Q: A tyrosine on a strand, with a loop proline beside it, marks this site on an OmpR/PhoB-type domain-containing protein from Sphingomonadales. The binder is a nanobody.

The target sequence is: MAQKILSEIEIPLLDQAVAQRGYALVLGRPCAAPDRGVAAILRAWRPGMRIRSTHVPEIAVAGCAAWLTAALDAGAADAVSYPVNPYELAARLDVRVRSHMPGDTRIGDLRIDRVRRTIARAGIPIPLVPREFALLLYLAERHGEFVSRRELLEQVWGLRFDPGTNVVAVHISKLRAKIDRGFAAPMIRGVKGLGYRLDAA

The starting nanobody is: QVKLEESGGGLVQAGGSLRLSCAASGRTFSIYVVGWFRQTPGKERELVAAINLGDGSTHYADSVKGRFTISRDNAKSTVYLQMNSLKPEDTAVYYCAANDFSGRRAYWGPGTQVTVSS

Backbone model:
Amino acid sequence: MAQKILSEIEIPLLDQAVAQRGYALVLGRPCAAPDRGVAAILRAWRPGMRIRSTHVPEIAVAGCAAWLTAALDAGAADAVSYPVNPYELAARLDVRVRSHMPGDTRIGDLRIDRVRRTIARAGIPIPLVPREFALLLYLAERHGEFVSRRELLEQVWGLRFDPGTNVVAVHISKLRAKIDRGFAAPMIRGVKGLGYRLDAA
Amino acid sequence: QVKLEESGGGLVQAGGSLRLSCAASGRTFSIYVVGWFRQTPGKERELVAAINLGDGSTHYADSVKGRFTISRDNAKSTVYLQMNSLKPEDTAVYYCAANDFSGRRAYWGPGTQVTVSS
């Protein structure tokens, strides 16, 4: 199925402009949980509106150029004033879709839902606490590559120096107990001096 | 609802001028942007020019910049397209379209033919 652009506003020629880039335009109001086929949202933006964080980029169409800074400050991935060239707008939408990370990741039989912050192995949901999910996601984004303890401290814990604790190792152990124990193939490998790696099972 | 009607089309020699009018009737107070579009047989419709009725900002296709001017008369609920230095490649059916920014809808007129002879 073609990926969809969900738009709050009917902009003349935008449907054919996004179609040339492989999208289908759908008119409608964004909801809290847009379906998986929606790649981006086009908002009819006015001062005072908030752009809620979603798993897809939201682009603001503002009624005048003076509102563009406010739209970006409110969280829009891009902002344009109307009138706008519909082919330029389609290009902007396409750039934002291509630069956006996928919301659903598969590595072997492991599935990671970034939006819901949930995971499953071999179809079995596995509950993770927020730190365990963040650790797993970081490894998954770099699957097949070793990630050093120092990098995990900096990127997952936000620590710029070594606290002298085993916090990374403790969380790896908890994560292994949840995603490797009880499954045929372990996915998390550790090598002294190299760090940790997530492998497809 | 909003109804749009174009007028002012016709036959003109290359180098000549025409002025198109887009008259709006019905619930026109919510119209925010008006644009002119054109379509040549066998091709997709394209944007020619547009005007924001709120702040007066305009947009022109590269192919018409310096030759065409979009303007408005709010008292008559009418938007004009002044077309100067016309070329045979400007031959097309010209449509106006209006957008109700708050209402999510676009309205189209039925179109008017412009033919530029060499």
């Amino acid at each position: 199925m073609a990926q969809k652009i969900l738009s709050e506003i009917e902009i003349p020629l935008l449907d054919q402009a996004v179609a040339q880039r492989g999208y289908a335009l759908v008119l409608g109001r964004p909801c809290a949980a847009p379906d998986r086929g929606v790649a981006a949202i086009l908002r009819a933006w006015r001062p005072g509106m908030r752009i809620r964080s979603t798993h897809v980029p939201e682009i603001a169409v503002a009624g005048c150029a003076a509102w563009l800074t406010a739209a970006l400050d409110a969280g829009a991935a891009d902002a344009v004033s109307y009138p706008v060239n519909p082919y330029e707008l389609a290009a902007r939408l396409d750039v934002r879709v291509r630069s956006h990370m996928p919301g659903d990741t598969r590595i072997g039989d492991l599935r990671i839902d970034r939006v819901r912050r949930t995971i499953a192995r071999a179809g079995i949901p596995i509950p993770l606490v927020p730190r365990e999910f963040a650790l797993l996601l970081y490894l998954a984004e770099r699957h097949g590559e070793f990630v050093s303890r120092r990098e995990l401290l900096e990127q997952v814990w936000g620590l710029r120096f070594d606290p002298g604790t085993n916090v990374v190792a403790v969380h790896i152990s908890k994560l292994r107990a949840k995603i490797d124990r009880g499954f045929a193939a372990p996915m998390i490998r550790g090598v002294k001096g190299l760090g940790y790696r997530l492998d497809a099972a | 609802q909003v109804k749009l009607e174009e007028s002012g089309g016709g036959l003109v020699q290359a180098g000549g001028s025409l002025r198109l009018s887009c008259a709006a009737s019905g619930r026109t107070f919510s119209i925010y942007v008006v644009g002119w579009f054109r379509q040549t047989p066998g091709k997709e419709r394209e944007l020619v020019a547009a005007i924001n009725l709120g702040d007066g900002s305009t947009h022109y296709a590269d192919s018409v910049k310096g030759r065409f001017t979009i303007s408005r008369d709010n008292a008559k609920s009418t938007v004009y397209l002044q077309m100067n230095s016309l070329k045979p490649e400007d031959t097309a059916v010209y449509y106006c379209a209006a957008n109700d920014f708050s209402g999510r809808r676009a309205y189209w007129g039925p179109g008017t033919q412009v033919t530029v002879s060499s």

How do they meet?

A: All structures and outcomes here are computed, and no experiment supports them. Numbering runs sequentially along each chain, without an antibody scheme. That tyrosine and proline, target Tyr82 and Pro83, lie against CDR1 and CDR2. CDR3 follows the target loop from Glu8 to Pro12, while the framework meets target Pro12, Leu13 and Gln16.

Q: In CDR3, Asn99 hydrogen-bonds to the backbone of target Glu10 and rests on target Tyr82. What does Asn99Phe do?

A: It underperforms the parent, meaning the best design so far, in silico. No reliable binding arrangement is predicted, possibly because the ring is too bulky and cannot make the side-chain hydrogen bond.

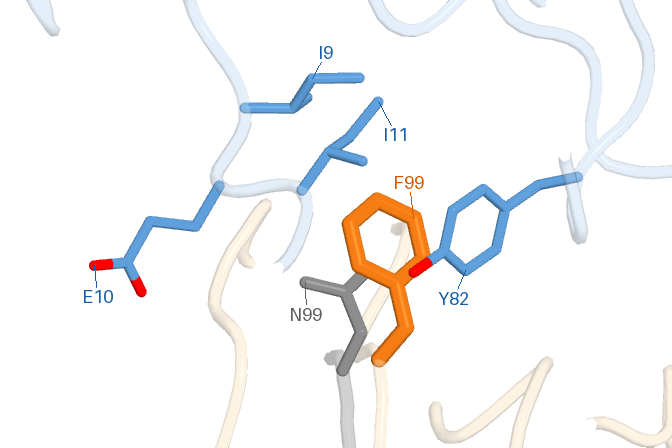
Asn99Phe, with the old side chain gray, the new one orange, and target residues including Glu10 and Tyr82 blue. In every panel, a dashed line is a polar contact in that particular model; the text goes by what most predictions agree on, which may be fewer bonds.

Q: What about Tyr32Asp in CDR1, where the tyrosine touches target Gly63 and bonds to its backbone?

A: This design underperforms. Asp32 finds no lasting partner, and nanobody Asn52 loses contact with target Pro83. Aspartate is probably too short to span the gap.

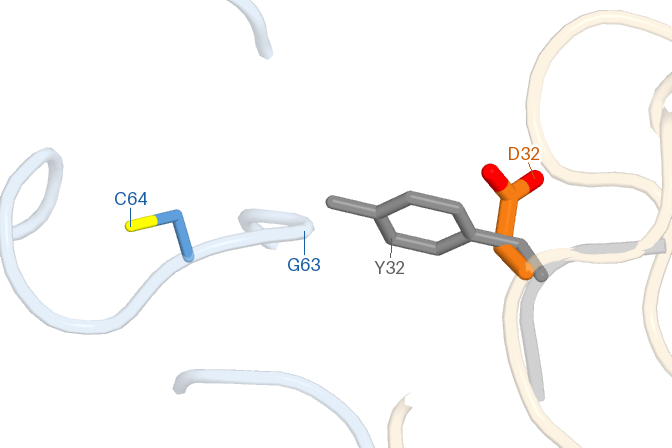
Tyr32Asp beside target Gly63 and Cys64.

Q: Ala106 in CDR3 lies against target Glu10 and Pro12, its backbone bonding to Glu10. How does Ala106Gln fare?

A: It underperforms by a wide margin and cannot be placed on the target with confidence. The backbone bond likely holds this position too close for a long side chain.

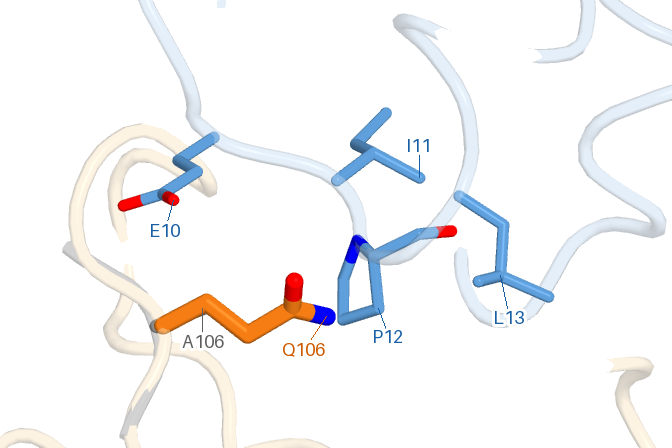
Ala106Gln overlaid on the parent's pose, with target Glu10 through Leu13.

Q: And Asn99Gln, at the position touching target Glu10 and Tyr82?

A: The design falls far below the parent, and its docking is uncertain. Glutamine keeps the amide, so the extra length is the likely problem, although size alone does not explain why it costs more than phenylalanine.

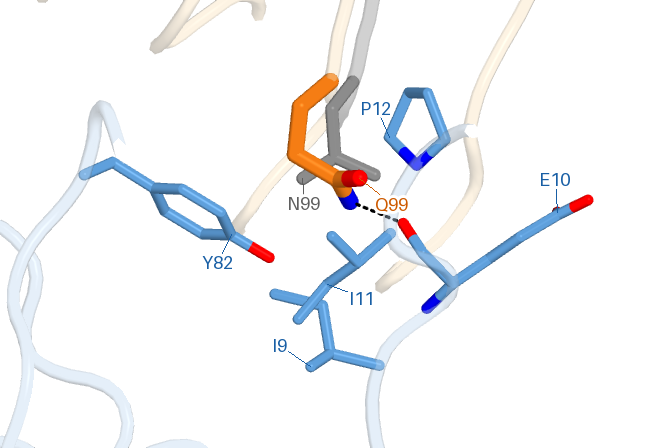
Asn99Gln among target Glu10, Pro12 and Tyr82.

Q: What happens with Asp55Glu/Ala97Val/Ser102Ala/Ala106Val?

A: In the parent, Asp55 grazes target Cys64 and Ala65, Ala97 grazes target Pro12, Ser102 has no regular partner, and Ala106 sits against target Glu10 and Pro12. The combination underperforms heavily, with no dependable complex predicted. Crowding at position 106 is plausible, but no single mutation can be blamed.

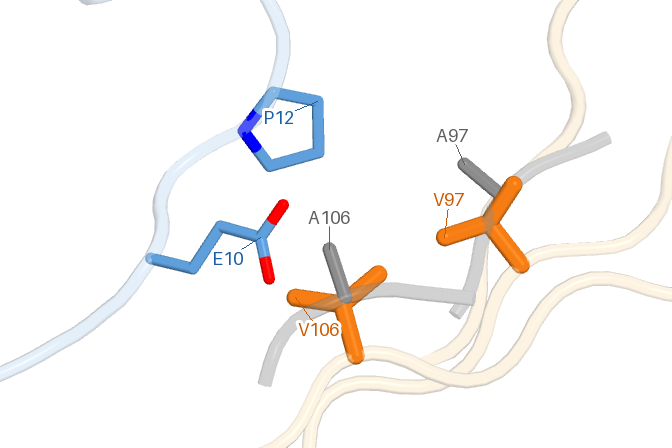
Ala106Val and Ala97Val near target Glu10 and Pro12.

Q: How does Asn99Ser compare, given asparagine's contacts with target Glu10 and Tyr82?

A: It roughly matches the parent and is not kept. Ser99 trades the Glu10 bond for one to Tyr82, which it still touches. Elsewhere, nanobody Arg104 gains a salt bridge to target Glu8, while some packing contacts shift. The position seems to accept small polar residues.

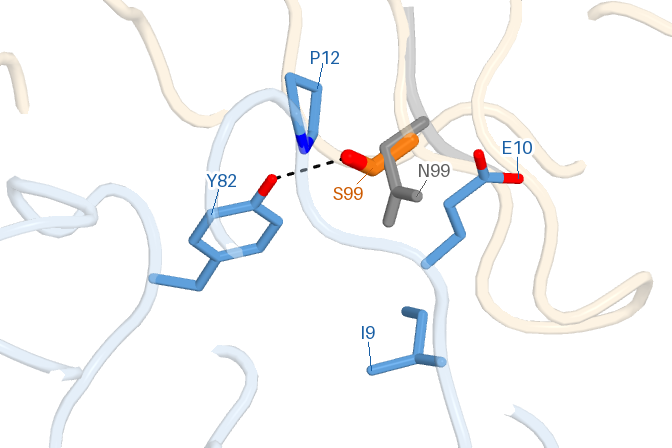
Asn99Ser with target Ile9, Glu10, Pro12 and Tyr82.

Q: Asn52 in CDR2 bonds to the backbones of target Gly63 and Tyr82 and touches Pro83. What comes of Asn52Pro?

A: It underperforms severely in silico, leaving no trustworthy pose. Proline cannot donate those hydrogen bonds and may also distort the loop.

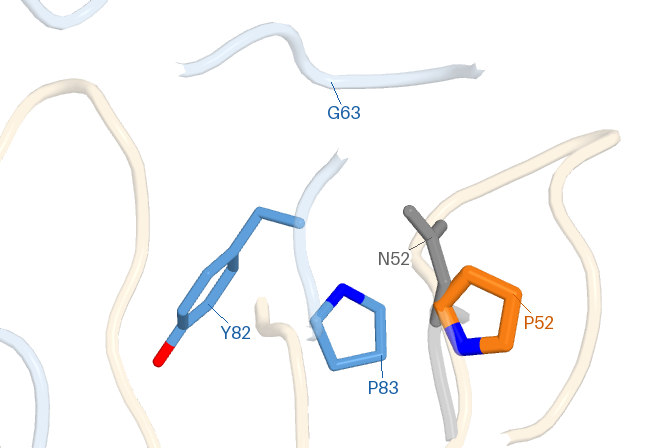
Asn52Pro near target Gly63, Tyr82 and Pro83.

Q: His59, also in CDR2, brushes target Pro83 and Asn85. What does His59Tyr do?

A: It outperforms the parent and takes its place. Tyr59 settles against both residues and hydrogen-bonds to Asn85. Its longer, hydroxyl-tipped side chain probably reaches a surface that histidine only approaches.

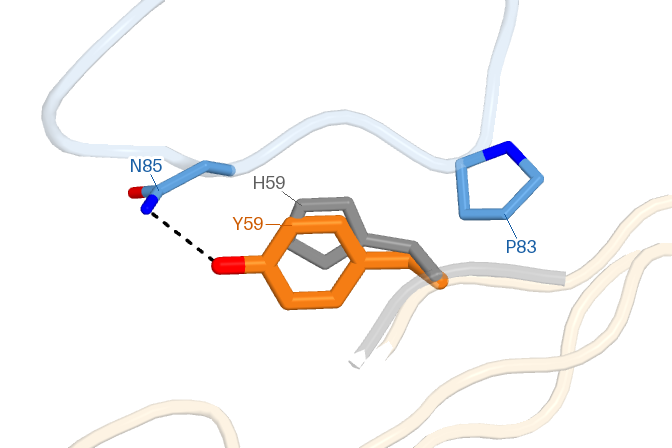
His59Tyr beside target Pro83 and Asn85.

Q: What about Ala106Arg, replacing the alanine against target Glu10 and Pro12?

A: This design underperforms greatly, and its placement is unresolved. Arginine might seem a natural partner for glutamate, but as with glutamine, there appears to be too little room.

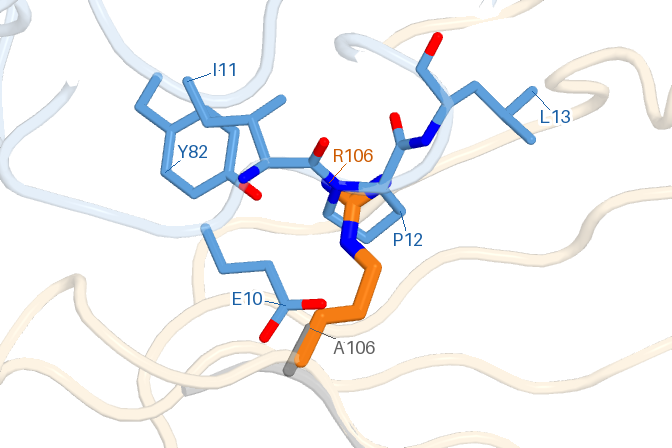
Ala106Arg overlaid on the parent's pose, near target Glu10, Pro12 and Tyr82.

Q: Ser57 in CDR2 lightly contacts target Tyr82 and Pro83. How does Ser57Asn do?

A: It outperforms in silico and is carried forward with Tyr59. Asn57 only skims target Ser81 and Pro83, so the contacts do not explain the gain.

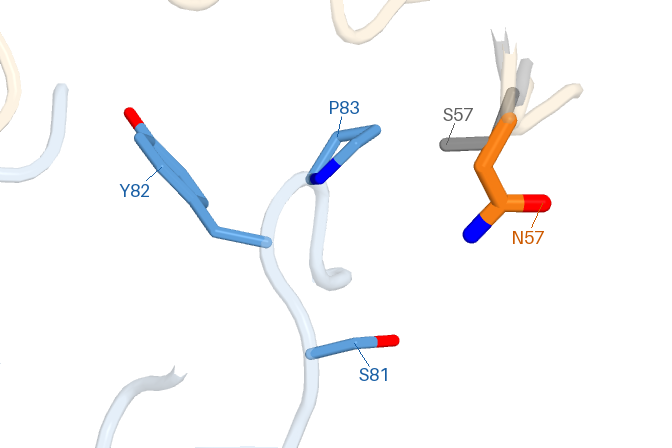
Ser57Asn alongside target Ser81, Tyr82 and Pro83.

Q: And Phe29Ser/Gly54Leu/Ser102Asp/Arg104Leu?

A: The first three positions have no consistent target contact in the parent, while Arg104 in CDR3 lies against target Arg29, another positive charge. The design outperforms and becomes the parent.

Leu104 nestles against target Glu8, Ile9 and Ala44, with a backbone-to-backbone bond to Glu10. Leu54 grazes target Gly63, Asp102 grazes target Arg46, and Ser29 stays free. Nanobody Asp55 and Phe101 gain hydrogen bonds to target Ala65 and Arg46 respectively, while nanobody Leu47 leaves target Pro86. Replacing charge repulsion with hydrophobic packing may help, but the credit belongs to the set.

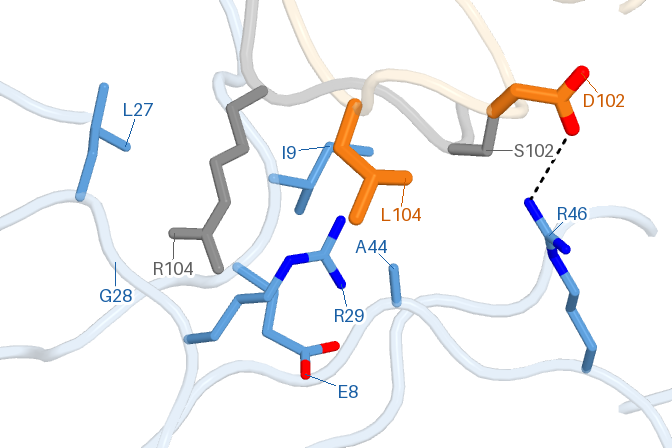
Arg104Leu and Ser102Asp with target Glu8, Ile9, Arg29, Ala44 and Arg46.

Q: What does Ile51Gln/Tyr59His/Asp102Ala/Leu104Phe give?

A: Beforehand, Ile51 in CDR2 brushes target Pro83, Tyr59 holds target Pro83 and Asn85, Asp102 skims target Arg46, and Leu104 covers target Glu8, Ile9 and Ala44. The result underperforms by a large margin. His59 loses the Asn85 bond and most of its packing, Ala102 has no stable contact, and nanobody Phe101 loses its bond to Arg46. Gln51 and Phe104 keep their predecessors' contacts. This design alone cannot apportion the loss.

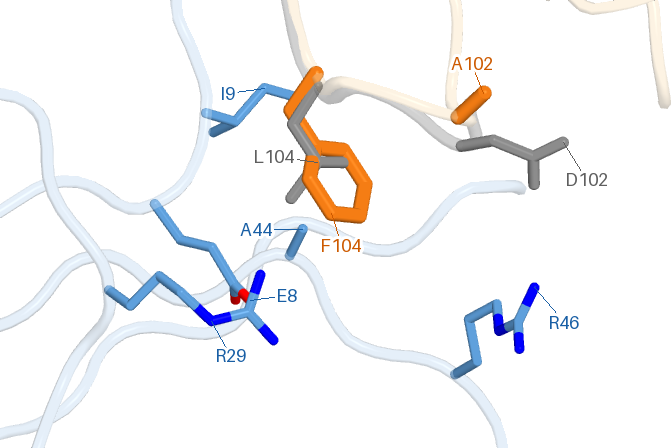
Leu104Phe and Asp102Ala with target Glu8, Ile9, Ala44 and Arg46.

Q: Leu53 in CDR2 makes no sustained contact with the target. What about Leu53Phe?

A: The two designs come out about level, so the parent stays. Phe53 also lacks a partner, which probably explains the tolerance. Nanobody Arg105 picks up contacts with target Glu8, Glu10 and Leu27 without evident benefit.

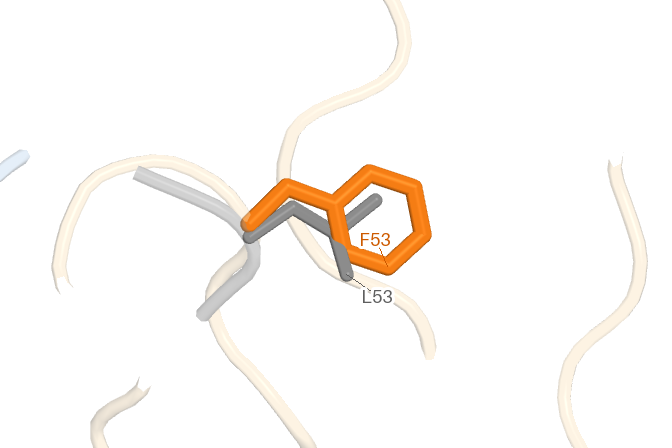
Leu53Phe, with no target residue near enough to draw.

Q: Asp55 in CDR2 now touches target Cys64 and bonds to the backbone of Ala65. How does Asp55Leu fare?

A: It underperforms. Leu55 still touches Cys64 but loses the hydrogen bond, and nanobody Phe101 parts from target Arg46. New framework contacts with target Leu13 and Pro86 do not compensate. This stretch of target backbone likely prefers a polar partner.

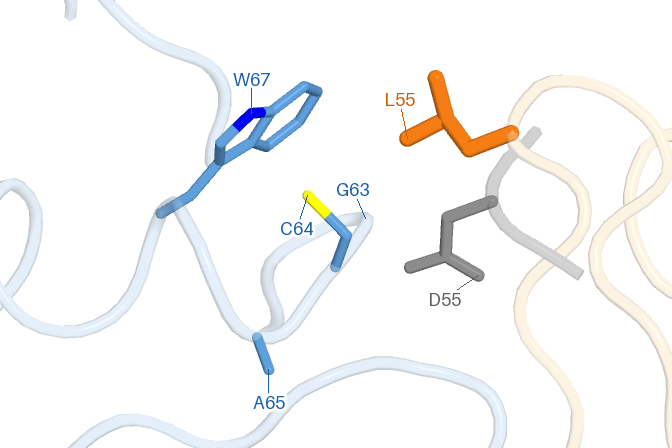
Asp55Leu near target Cys64, Ala65 and Trp67.

Q: What does Tyr59His do by itself, where tyrosine engages target Pro83 and Asn85?

A: The reversion underperforms in silico. His59 touches both residues without the hydrogen bond, which suggests that the hydroxyl matters. Nanobody Glu44 also loses a bond to target Tyr87, and Leu104 slips off target Ile9 and Ala44. The drop is smaller than for the combination containing Tyr59His, so the other mutations there probably add harm.

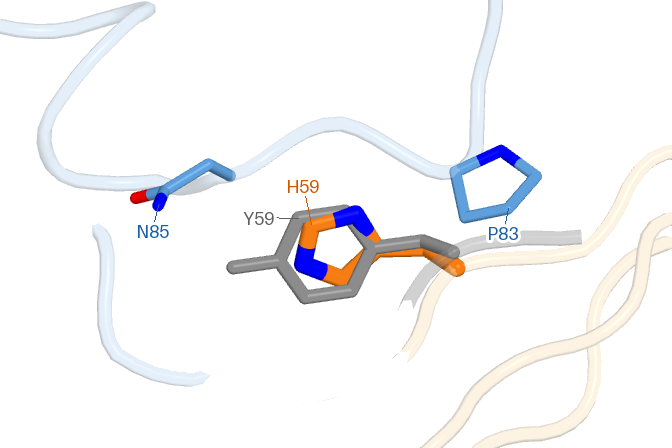
Tyr59His beside target Pro83 and Asn85.

Q: And Asp102Ser, at the CDR3 position grazing target Arg46?

A: It is about on par with the parent, which keeps Asp102. Ser102 has no persistent contact, and nanobody Phe101 loses its backbone bond to Arg46. Neither that bond nor the aspartate seems essential.

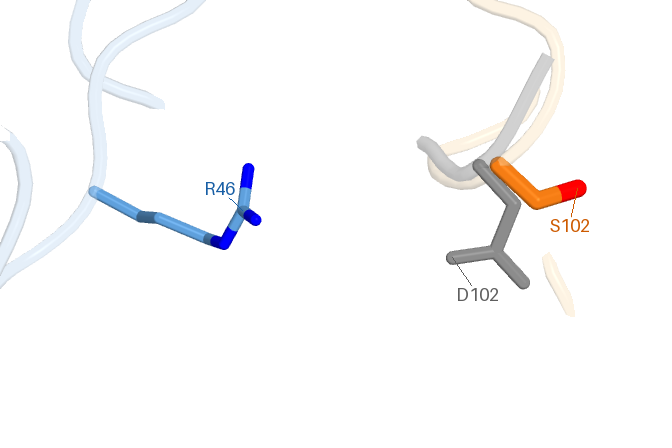
Asp102Ser near target Arg46.

Q: Val33 in CDR1 rests on target Tyr82 and Pro83. What does Val33Ile do?

A: This design underperforms. Ile33 keeps Tyr82 but loses Pro83, suggesting that the added carbon disturbs a close fit.

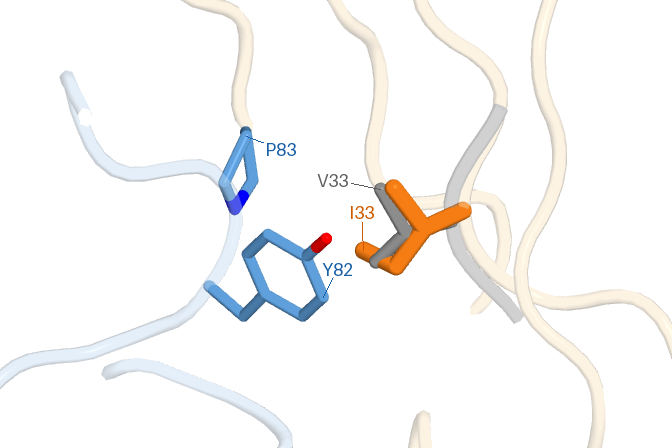
Val33Ile against target Tyr82 and Pro83.

Q: Which design is best overall?

A: The one carrying Phe29Ser/Gly54Leu/Ser57Asn/His59Tyr/Ser102Asp/Arg104Leu. It far outperforms the starting nanobody in silico, and its interface is predicted with confidence.

Its sequence is: QVKLEESGGGLVQAGGSLRLSCAASGRTSSIYVVGWFRQTPGKERELVAAINLLDGNTYYADSVKGRFTISRDNAKSTVYLQMNSLKPEDTAVYYCAANDFDGLRAYWGPGTQVTVSS

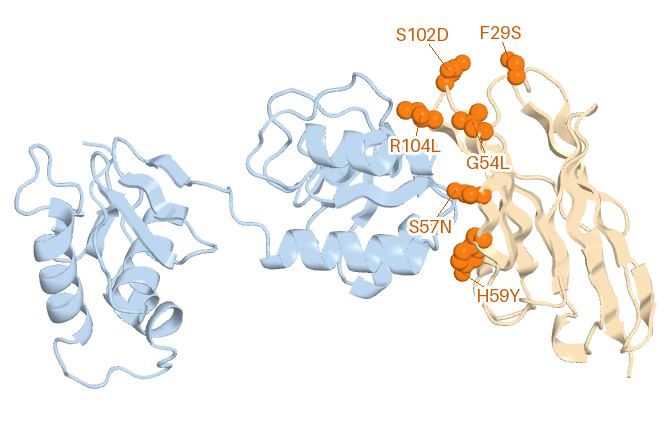
The final complex, with the target pale blue, the nanobody pale orange, and side chains that differ from the start as orange spheres.

Q: What does this target want from a binder?

A: The predictions favor a close fit around target Tyr82 and Pro83, supplied by nanobody Val33, Asn52 and a small polar residue at 99, with Tyr59 reaching target Asn85. They prefer tyrosine to aspartate at 32, asparagine to serine at 57, and a hydrogen-bond acceptor such as Asp55 facing the backbone of target Ala65.

Along target Glu8 to Leu13, they favor alanine at nanobody position 106, with framework Phe37 and Trp108 covering target Pro12. Leucine at 104 appears to suit the patch around target Ile9 and Ala44, though that evidence comes from combined mutations. Nanobody positions 53 and 102 look more forgiving.

They disfavor larger side chains at 33, 99 and 106, proline at 52, and replacements that give up the hydrogen bonds at 55 and 59.